# Reading a nanobody interface, step by step

Our starting design is a 120-residue nanobody that lays its three binding loops, the CDRs, and part of its framework against a largely helical surface. The target is an arthropod Transmembrane and TPR repeat-containing protein 2, possibly just one domain of it. Every structure and binding outcome here is computed rather than measured.

Target sequence: MHKQPPPLCFHQSLTLPSFSITAYGNLANILSSQGKKEEAEWAYKKALSYRSNMADVHYNLGILFQEQKRYHEALQEYKLAIQFRPRMASE

Starting nanobody: QVKLQQSGGGLVQPGGSLRLSCAASESILSSRDAGWYRQAPGNQRELVATISPSGVTLYADSVKGRFTISRDNAKNTVYLQMNNLEPGDTAVYYCNLERVIGYEIVDQYWGQGTQVTVSS

A model of the two together, with the target as the first chain:
Amino acid sequence: MHKQPPPLCFHQSLTLPSFSITAYGNLANILSSQGKKEEAEWAYKKALSYRSNMADVHYNLGILFQEQKRYHEALQEYKLAIQFRPRMASE
Amino acid sequence: QVKLQQSGGGLVQPGGSLRLSCAASESILSSRDAGWYRQAPGNQRELVATISPSGVTLYADSVKGRFTISRDNAKNTVYLQMNNLEPGDTAVYYCNLERVIGYEIVDQYWGQGTQVTVSS
């Protein structure tokens, strides 16, 4: 059953095309390279709010935290990046 | 109850322009991400443009350079200026306000939708 979603207080079932989600991650990378660290963090977290298991995004967010000397936060993101890493293609 | 009221859609020829508006019934815009999404029949809803509380913008590649998202916090209104419209822009357009804390969307509001039709 496919309806226009109501205002969402309780649902995280919205479907977005994958290119929209990776666009947030790509925007964050650009913002980080420009030194716009708060904006980059916003964009990384936005991407992860729609798909939390993106290993590359966690890794890049970890780098952003490390550059700001936020080492505990960086470590947590690196752990998530390892956890979500795709398996070897031999499967 | 927060409501998002959309306006500004309609029928336009290719190359034309429209401005969509999305007005919030309460003063909630300044702390939230605002966005425009669209859905054509038979397709999934896709991101068109988004703007952060600090003014950072993101656009889908298909609309970059033609569409501009903006916000007016004093009027609790988000806008989408659509220039050089193409038939592929035909869709129902939805505005959205949401707040993300950590990796969790903690609240989210959607407008009712407005039809944009681009046809010769």
């Amino acid at each position: 059953m496919h309806k226009q979603p109501p205002p969402l207080c309780f649902h995280q079932s919205l479907t977005l095309p994958s290119f929209s989600i990776t666009a947030y991650g790509n925007l964050a990378n650009i913002l980080s390279s420009q030194g716009k660290k708060e904006e980059a963090e916003w964009a990384y977290k936005k991407a992860l709010s729609y798909r939390s298991n993106m290993a590359d995004v966690h890794y890049n967010l970890g780098i952003l935290f490390q550059e700001q000397k936020r080492y505990h936060e960086a470590l947590q993101e690196y752990k998530l990046a390892i956890q979500f890493r795709p398996r070897m293609a031999s499967e | 109850q927060v409501k998002l009221q959309q306006s500004g859609g309609g029928l336009v020829q290719p190359g034309g322009s429209l401005r969509l508006s999305c007005a919030a019934s309460e003063s909630i815009l300044s702390s939230r991400d605002a966005g425009w999404y669209r859905q054509a029949p038979g397709n999934q809803r896709e991101l068109v443009a988004t703007i952060s509380p600090s003014g950072v913008t993101l656009y889908a590649d298909s609309v970059k350079g033609r569409f501009t998202i903006s916000r007016d916090n004093a009027k609790n209104t988000v806008y989408l200026q659509m220039n050089n419209l193409e038939p592929g822009d035909t869709a129902v357009y939805y505005c959205n306000l949401e707040r993300v804390i950590g990796y969790e969307i903690v609240d989210q509001y959607w407008g009712q939708g407005t039809q944009v039709t681009v046809s010769s």

Numbering runs sequentially along each chain, without an antibody scheme. The binder's Asp33 in CDR1 and Glu98 in CDR3 form salt bridges with target Lys46. CDR2 rests on target Tyr24, Leu27 and Trp42, while Tyr103 in CDR3 hydrogen-bonds to target Glu77. This design is the current lead as we begin, and all mutations are in the binder.

## 1. R32Y, V100I, G102D, E104D

Binder Val100 rests on target Ser49, Gly102 grazes target Lys45, and Arg32 and Glu104 lack steady contacts. Do these mutations strengthen binding?

No, predicted binding gets much weaker. No reliable pose emerges, and we cannot assign blame among four changes.

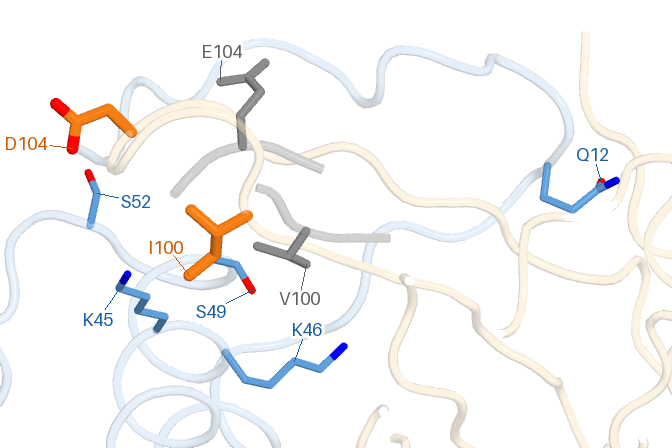
V100I and E104D near target Lys45, Lys46, Ser49 and Ser52, with old side chains gray, new ones orange and target residues blue. The close-ups each come from a single predicted structure, whose polar contacts are dashed; the text goes by what most predictions agree on, which may be fewer bonds.

## 2. V106I

Val106 in CDR3 has no stable partner on the target. Is V106I likely to gain or lose affinity?

Likely neither; predicted affinity holds. Isoleucine finds no partner either, so valine stays.

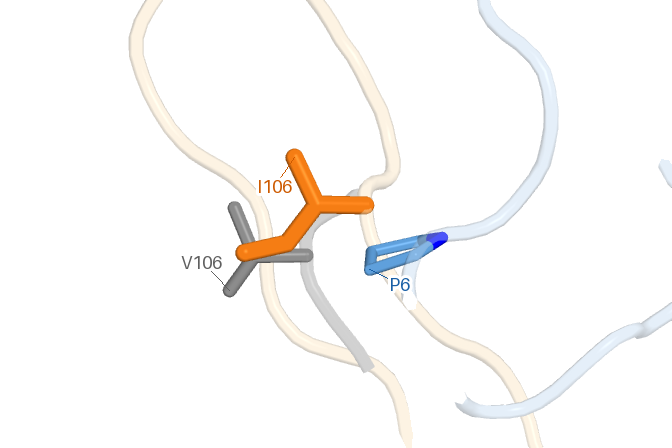
V106I with target Pro6.

## 3. S52Y, L58K, G102T, V106I

In CDR2, Ser52 touches target Trp42, and Leu58 covers target Ala23, Tyr24 and Leu27. The other two positions make little contact. Has binding improved over the current lead?

No, modelled binding has declined sharply, leaving the pose uncertain. Lysine may be unwelcome on a nonpolar patch, and tyrosine may crowd the tryptophan.

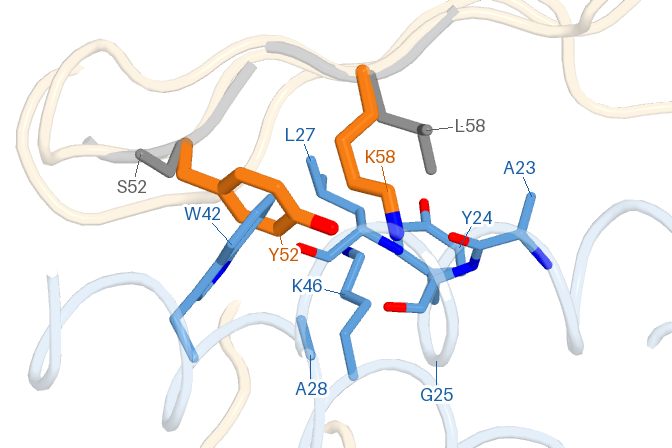
L58K and S52Y overlaid near target Tyr24, Leu27 and Trp42.

## 4. L29I, Y103G, I105G, D107P

Binder Tyr103 lies against target Lys45, Leu48, Leu61 and Glu77, and Ile105 against target Ser49 and Tyr50. Binder Leu29 and Asp107 make no lasting contact. Keep or toss?

Toss; predicted binding worsens greatly, with no dependable pose. Glycines strip away packing surface and probably loosen CDR3.

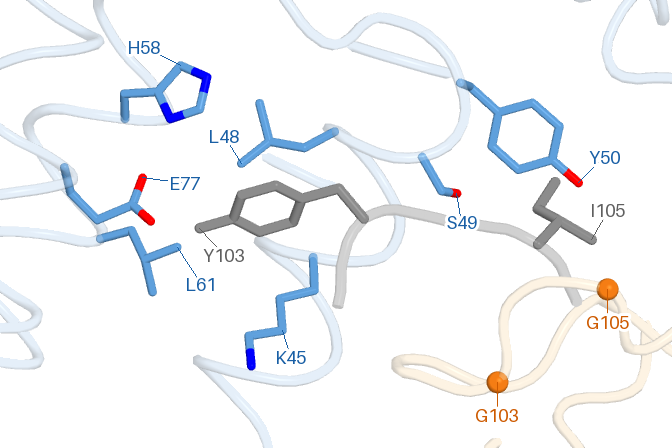
Y103G and I105G overlaid near target Leu48, Ser49, Tyr50 and Glu77.

## 5. D33G, T50V, V100S, D107N

Binder Asp33 holds target Trp42 and Lys46, Thr50 meets target Tyr24, Val100 meets target Ser49, and Asp107 is unengaged. Is this variant an improvement?

No, it is a predicted setback, though not a drastic one. The pose is unresolved, but losing the aspartate's salt bridge and hydrogen bond is a plausible cost.

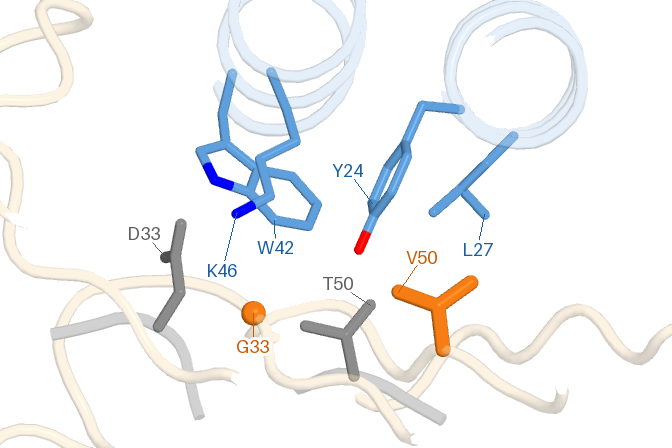
T50V and D33G with target Tyr24, Trp42 and Lys46.

## 6. T50S, S52T, V56L, Y103L

The three CDR2 residues together touch target Tyr24, Glu39 and Trp42, while binder Tyr103 reaches target Glu77. Does this set strengthen binding?

No, computed binding is far weaker, and the nanobody cannot be placed reliably. Leucine cannot supply tyrosine's hydrogen bond, though the CDR2 changes could matter as much.

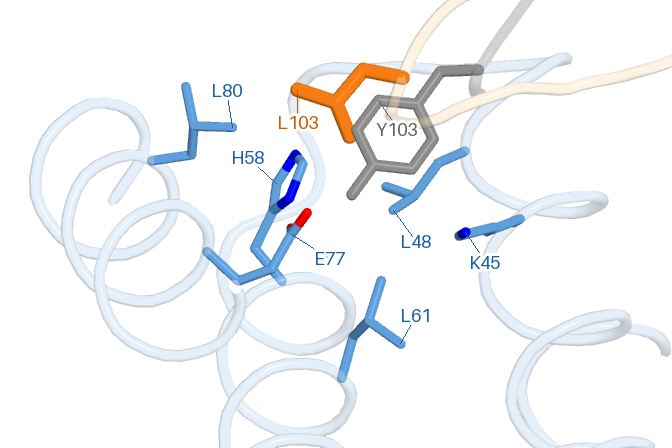
Y103L with target Leu48, Leu61 and Glu77.

## 7. S54V, L58R, Y103F, I105N

Binder Ser54 brushes target Glu39, while Leu58, Tyr103 and Ile105 sit around target Leu27, Glu77 and Ser49, respectively. Should we expect affinity to rise or fall?

Expect a steep fall, with no trustworthy pose. Charge at binder position 58 and the missing tyrosine hydroxyl are both suspects.

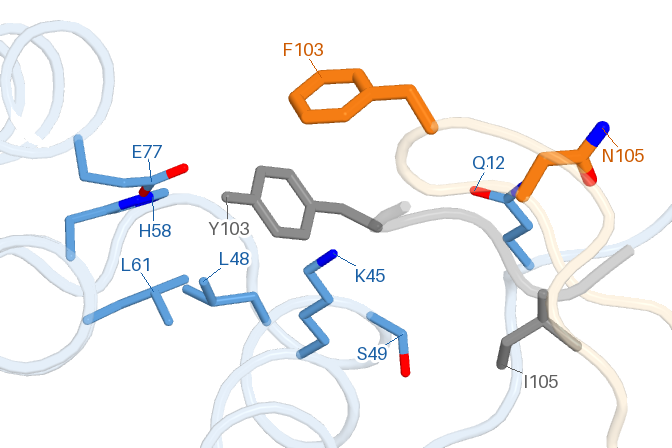
Y103F and I105N overlaid near target Leu48, Ser49 and Glu77.

## 8. I105N

Now only binder Ile105 changes, the residue lying on target Ser49 and Tyr50. Has binding improved?

No, predicted binding is on a par, and the starting design remains the current lead. The pose shifts, giving binder Asn105 and Glu104 backbone hydrogen bonds to target Ser49 and Leu48, respectively. Binder Tyr103 trades target Lys45 and Leu61 for Ser52 and Leu80. The new bonds may offset the lost packing.

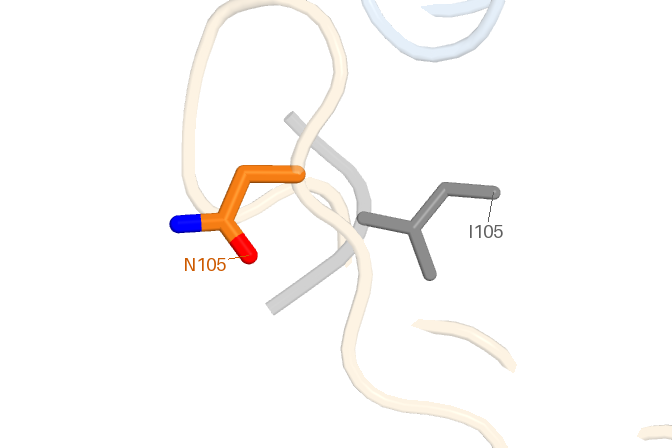
I105N, with the two binders superimposed.

## 9. D33R, T50Q, S54L, E104G

Binder Asp33 pairs with target Lys46, and Thr50 touches target Tyr24. Binder Ser54 and Glu104 contribute little contact. Do we keep this set or toss it?

Toss it; modelled binding is much worse, and the pose is unsettled. Arginine may turn attraction to the lysine into repulsion.

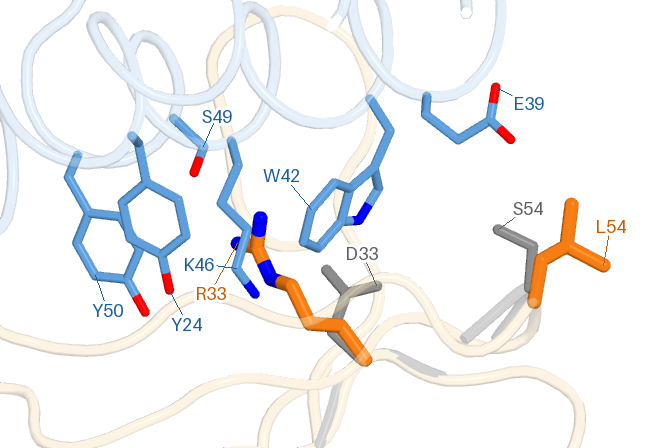
D33R and S54L overlaid near target Glu39, Trp42 and Lys46.

## 10. S52A, V100I, E104D, I105N

Binder Ser52 touches target Trp42, Val100 and Ile105 share target Ser49, and Glu104 has no steady partner. Is this an improvement over the current lead?

Yes, a predicted improvement, and all four mutations carry forward. Binder Ala52 retains the tryptophan contact, and Ile100 adds target Lys45 and Lys46. In a shifted pose, binder Asp104 pairs its backbone with target Leu48 and Ser49 and hydrogen-bonds to target Ser52. Binder Asn105 also bonds to the backbone of target Ser49, and Val106 reaches target Tyr50.

Since I105N alone is neutral, the gain probably needs some of its companions, perhaps through the added packing or hydrogen bonds.

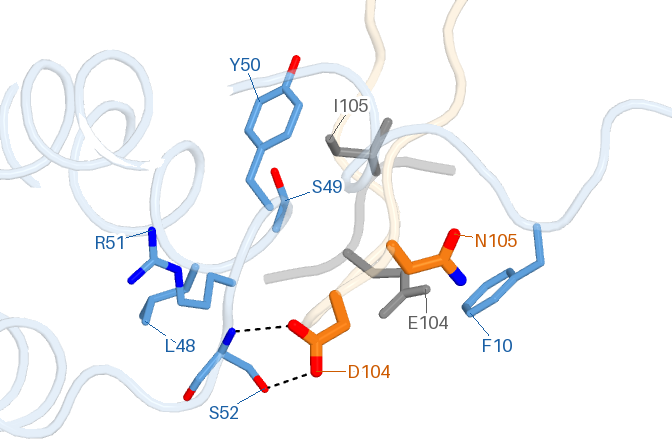
E104D and I105N overlaid near target Leu48, Ser49 and Ser52.

## 11. T50S

Binder Thr50 leans on target Tyr24, and serine is just one methyl group smaller. Does T50S strengthen binding?

No, predicted binding weakens dramatically, with no convincing pose. That methyl may fill space against the aromatic ring or steady the binder's own strand.

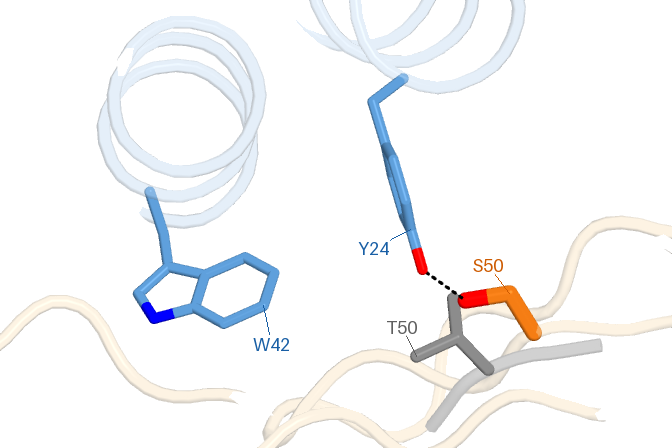
T50S with target Tyr24 and Trp42.

## 12. D33V, S54N, V56G, Y103K

Binder Asp33, Ser54 and Val56 face the target helix bearing Glu39, Trp42 and Lys46. Binder Tyr103 now sits among target Leu48, Ser52, His58 and Leu80, still bonded to Glu77. Is affinity likely to be gained or lost?

A heavy loss is predicted, and placement is uncertain. Removing both a salt bridge and a well-packed ring could explain it.

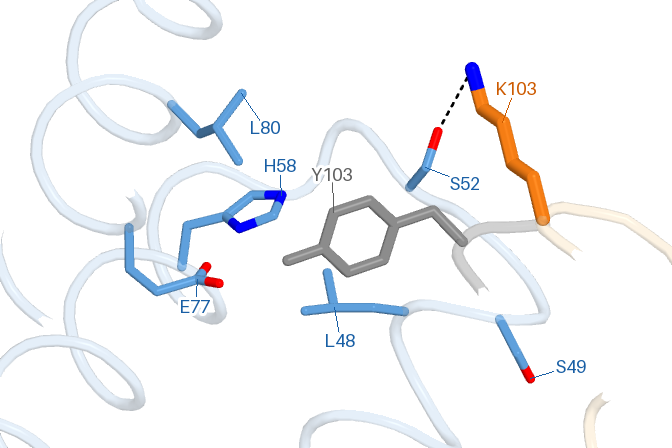
Y103K with target Leu48, His58, Glu77 and Leu80.

## 13. R32Y, G102Y, Y103G, D104R

Binder Arg32 is unengaged, Gly102 skims target Leu48 and Ser49, and Tyr103 and Asp104 bond to target Glu77 and Ser52, respectively. Does this version bind better than the current lead?

No, computed binding declines severely, without a reliable pose. The changes probably dismantle CDR3's packing and hydrogen bonds together.

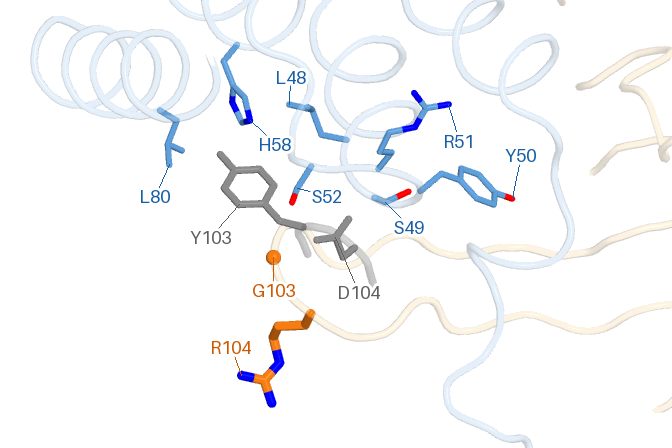
D104R and Y103G overlaid near target Leu48, Ser52 and His58.

## 14. L29I, T57D, L58I, V106I

Binder Leu29 lacks a partner, Thr57 grazes target Leu27, and Leu58 covers target Ala23, Tyr24 and Leu27. Binder Val106 lies on target Ser49 and Tyr50. Keep or toss?

Keep; predicted binding improves, making this the current lead. As the pose shifts, binder Ile58 settles against target Leu27 and Trp42, while binder Val56 leaves that tryptophan. Binder Ile106 keeps valine's partners, and Ile29 and Asp57 make no steady contact. Isoleucine's branching may suit position 58, but this step does not isolate it.

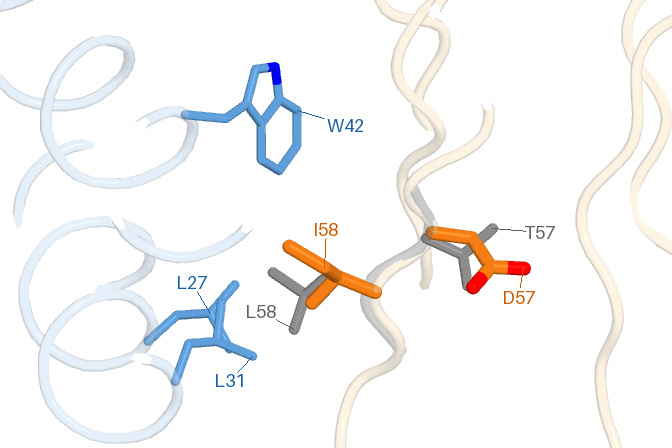
L58I and T57D overlaid near target Leu27, Leu31 and Trp42.

## 15. R32Y

Arg32 in CDR1 still has no stable target contact. Is R32Y alone an improvement?

No, it is predicted to be on par, so arginine stays. Tyrosine is equally unengaged, although a shift brings binder Arg45 onto target Phe19. With V100I and E104D also tolerated, suspicion for step 1 falls on G102D, bearing in mind that the surrounding sequence has changed.

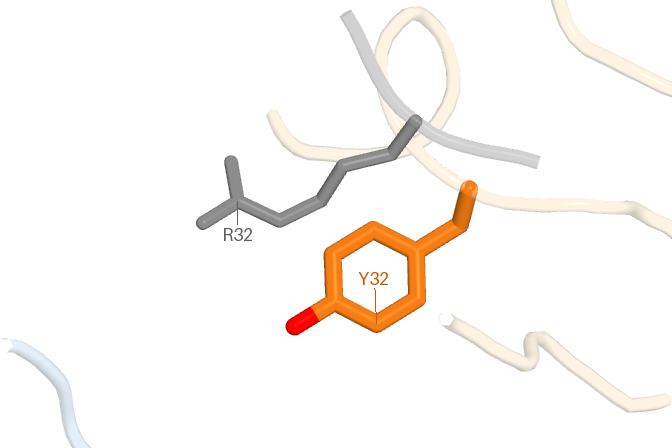
R32Y on the binder.

## 16. I58R

Binder Ile58 nestles against target Leu27 and Trp42. Does arginine here strengthen binding?

No, modelled binding gets far weaker, and no clear pose emerges. As steps 3 and 7 also suggest, this nonpolar patch seems to reject long, positively charged side chains.

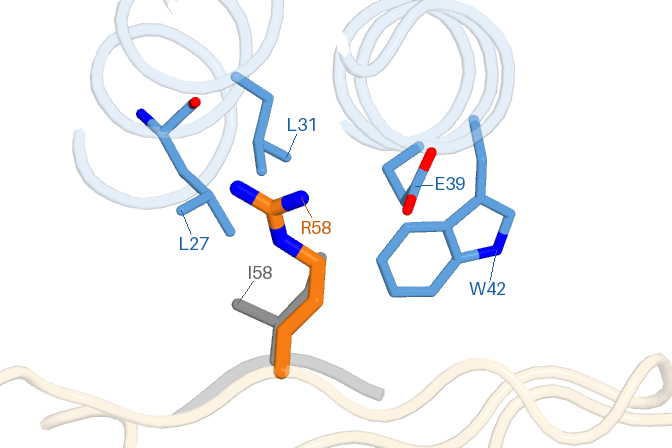
I58R overlaid near target Leu27, Leu31, Glu39 and Trp42.

## 17. A34P

Binder Ala34 adjoins Asp33 but makes no lasting target contact itself. Is A34P likely to gain or lose affinity?

It is predicted to gain, and proline carries forward. Pro34 has no steady contact either, but the pose shifts: binder Arg45 meets target Phe19, Pro53 meets target Trp42, and Ser54 hydrogen-bonds to target Glu39. Proline restricts the backbone, so it may help by positioning nearby residues.

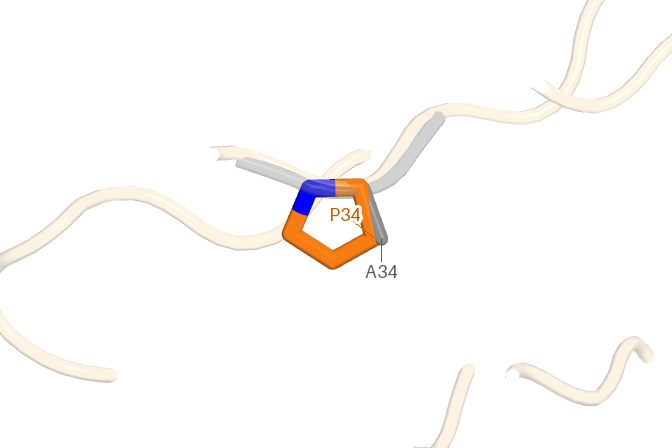
A34P, with the two binders superimposed.

## What does this target want?

The best design combines steps 10, 14 and 17. It is predicted to bind far better than the start, with a confidently modelled interface.

Final nanobody: QVKLQQSGGGLVQPGGSLRLSCAASESIISSRDPGWYRQAPGNQRELVATIAPSGVDIYADSVKGRFTISRDNAKNTVYLQMNNLEPGDTAVYYCNLERIIGYDNIDQYWGQGTQVTVSS

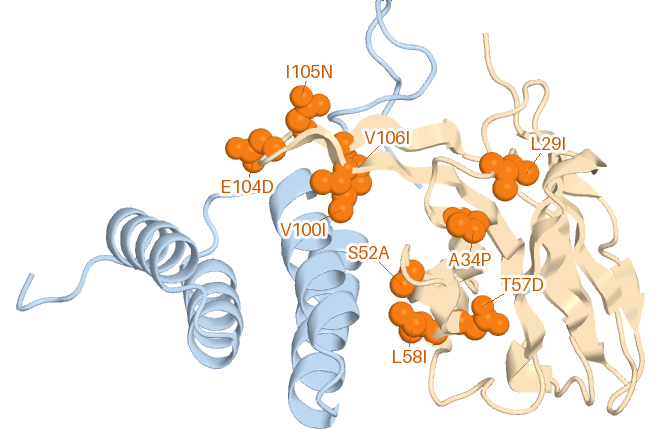
The final complex, with the target pale blue, the binder pale orange and side chains that differ from the start as orange spheres.

The predictions favor acidic binder residues at 33 and 98 facing target Lys46. Around target Trp42, they favor compact, uncharged side chains: the binder's Thr50, Ala52, Pro53 and Ile58, with Pro34 apparently helping indirectly. Framework residues Tyr37, Arg45, Leu47 and Trp110 cover the target's Phe19 and Tyr24 patch.

In CDR3, they favor nonpolar Ile100 and Ile106 against the target helix, Tyr103 offering its ring for packing and a hydrogen bond to target Glu77, and Asp104 and Asn105 pairing with the target backbone.

The clearest things to avoid in the binder are serine at 50 and arginine at 58, each sharply unfavorable on its own in the predictions. Every variant replacing Asp33, Gly102 or Tyr103 also fares worse, so the predictions favor preserving them, though those residues only ever change alongside others.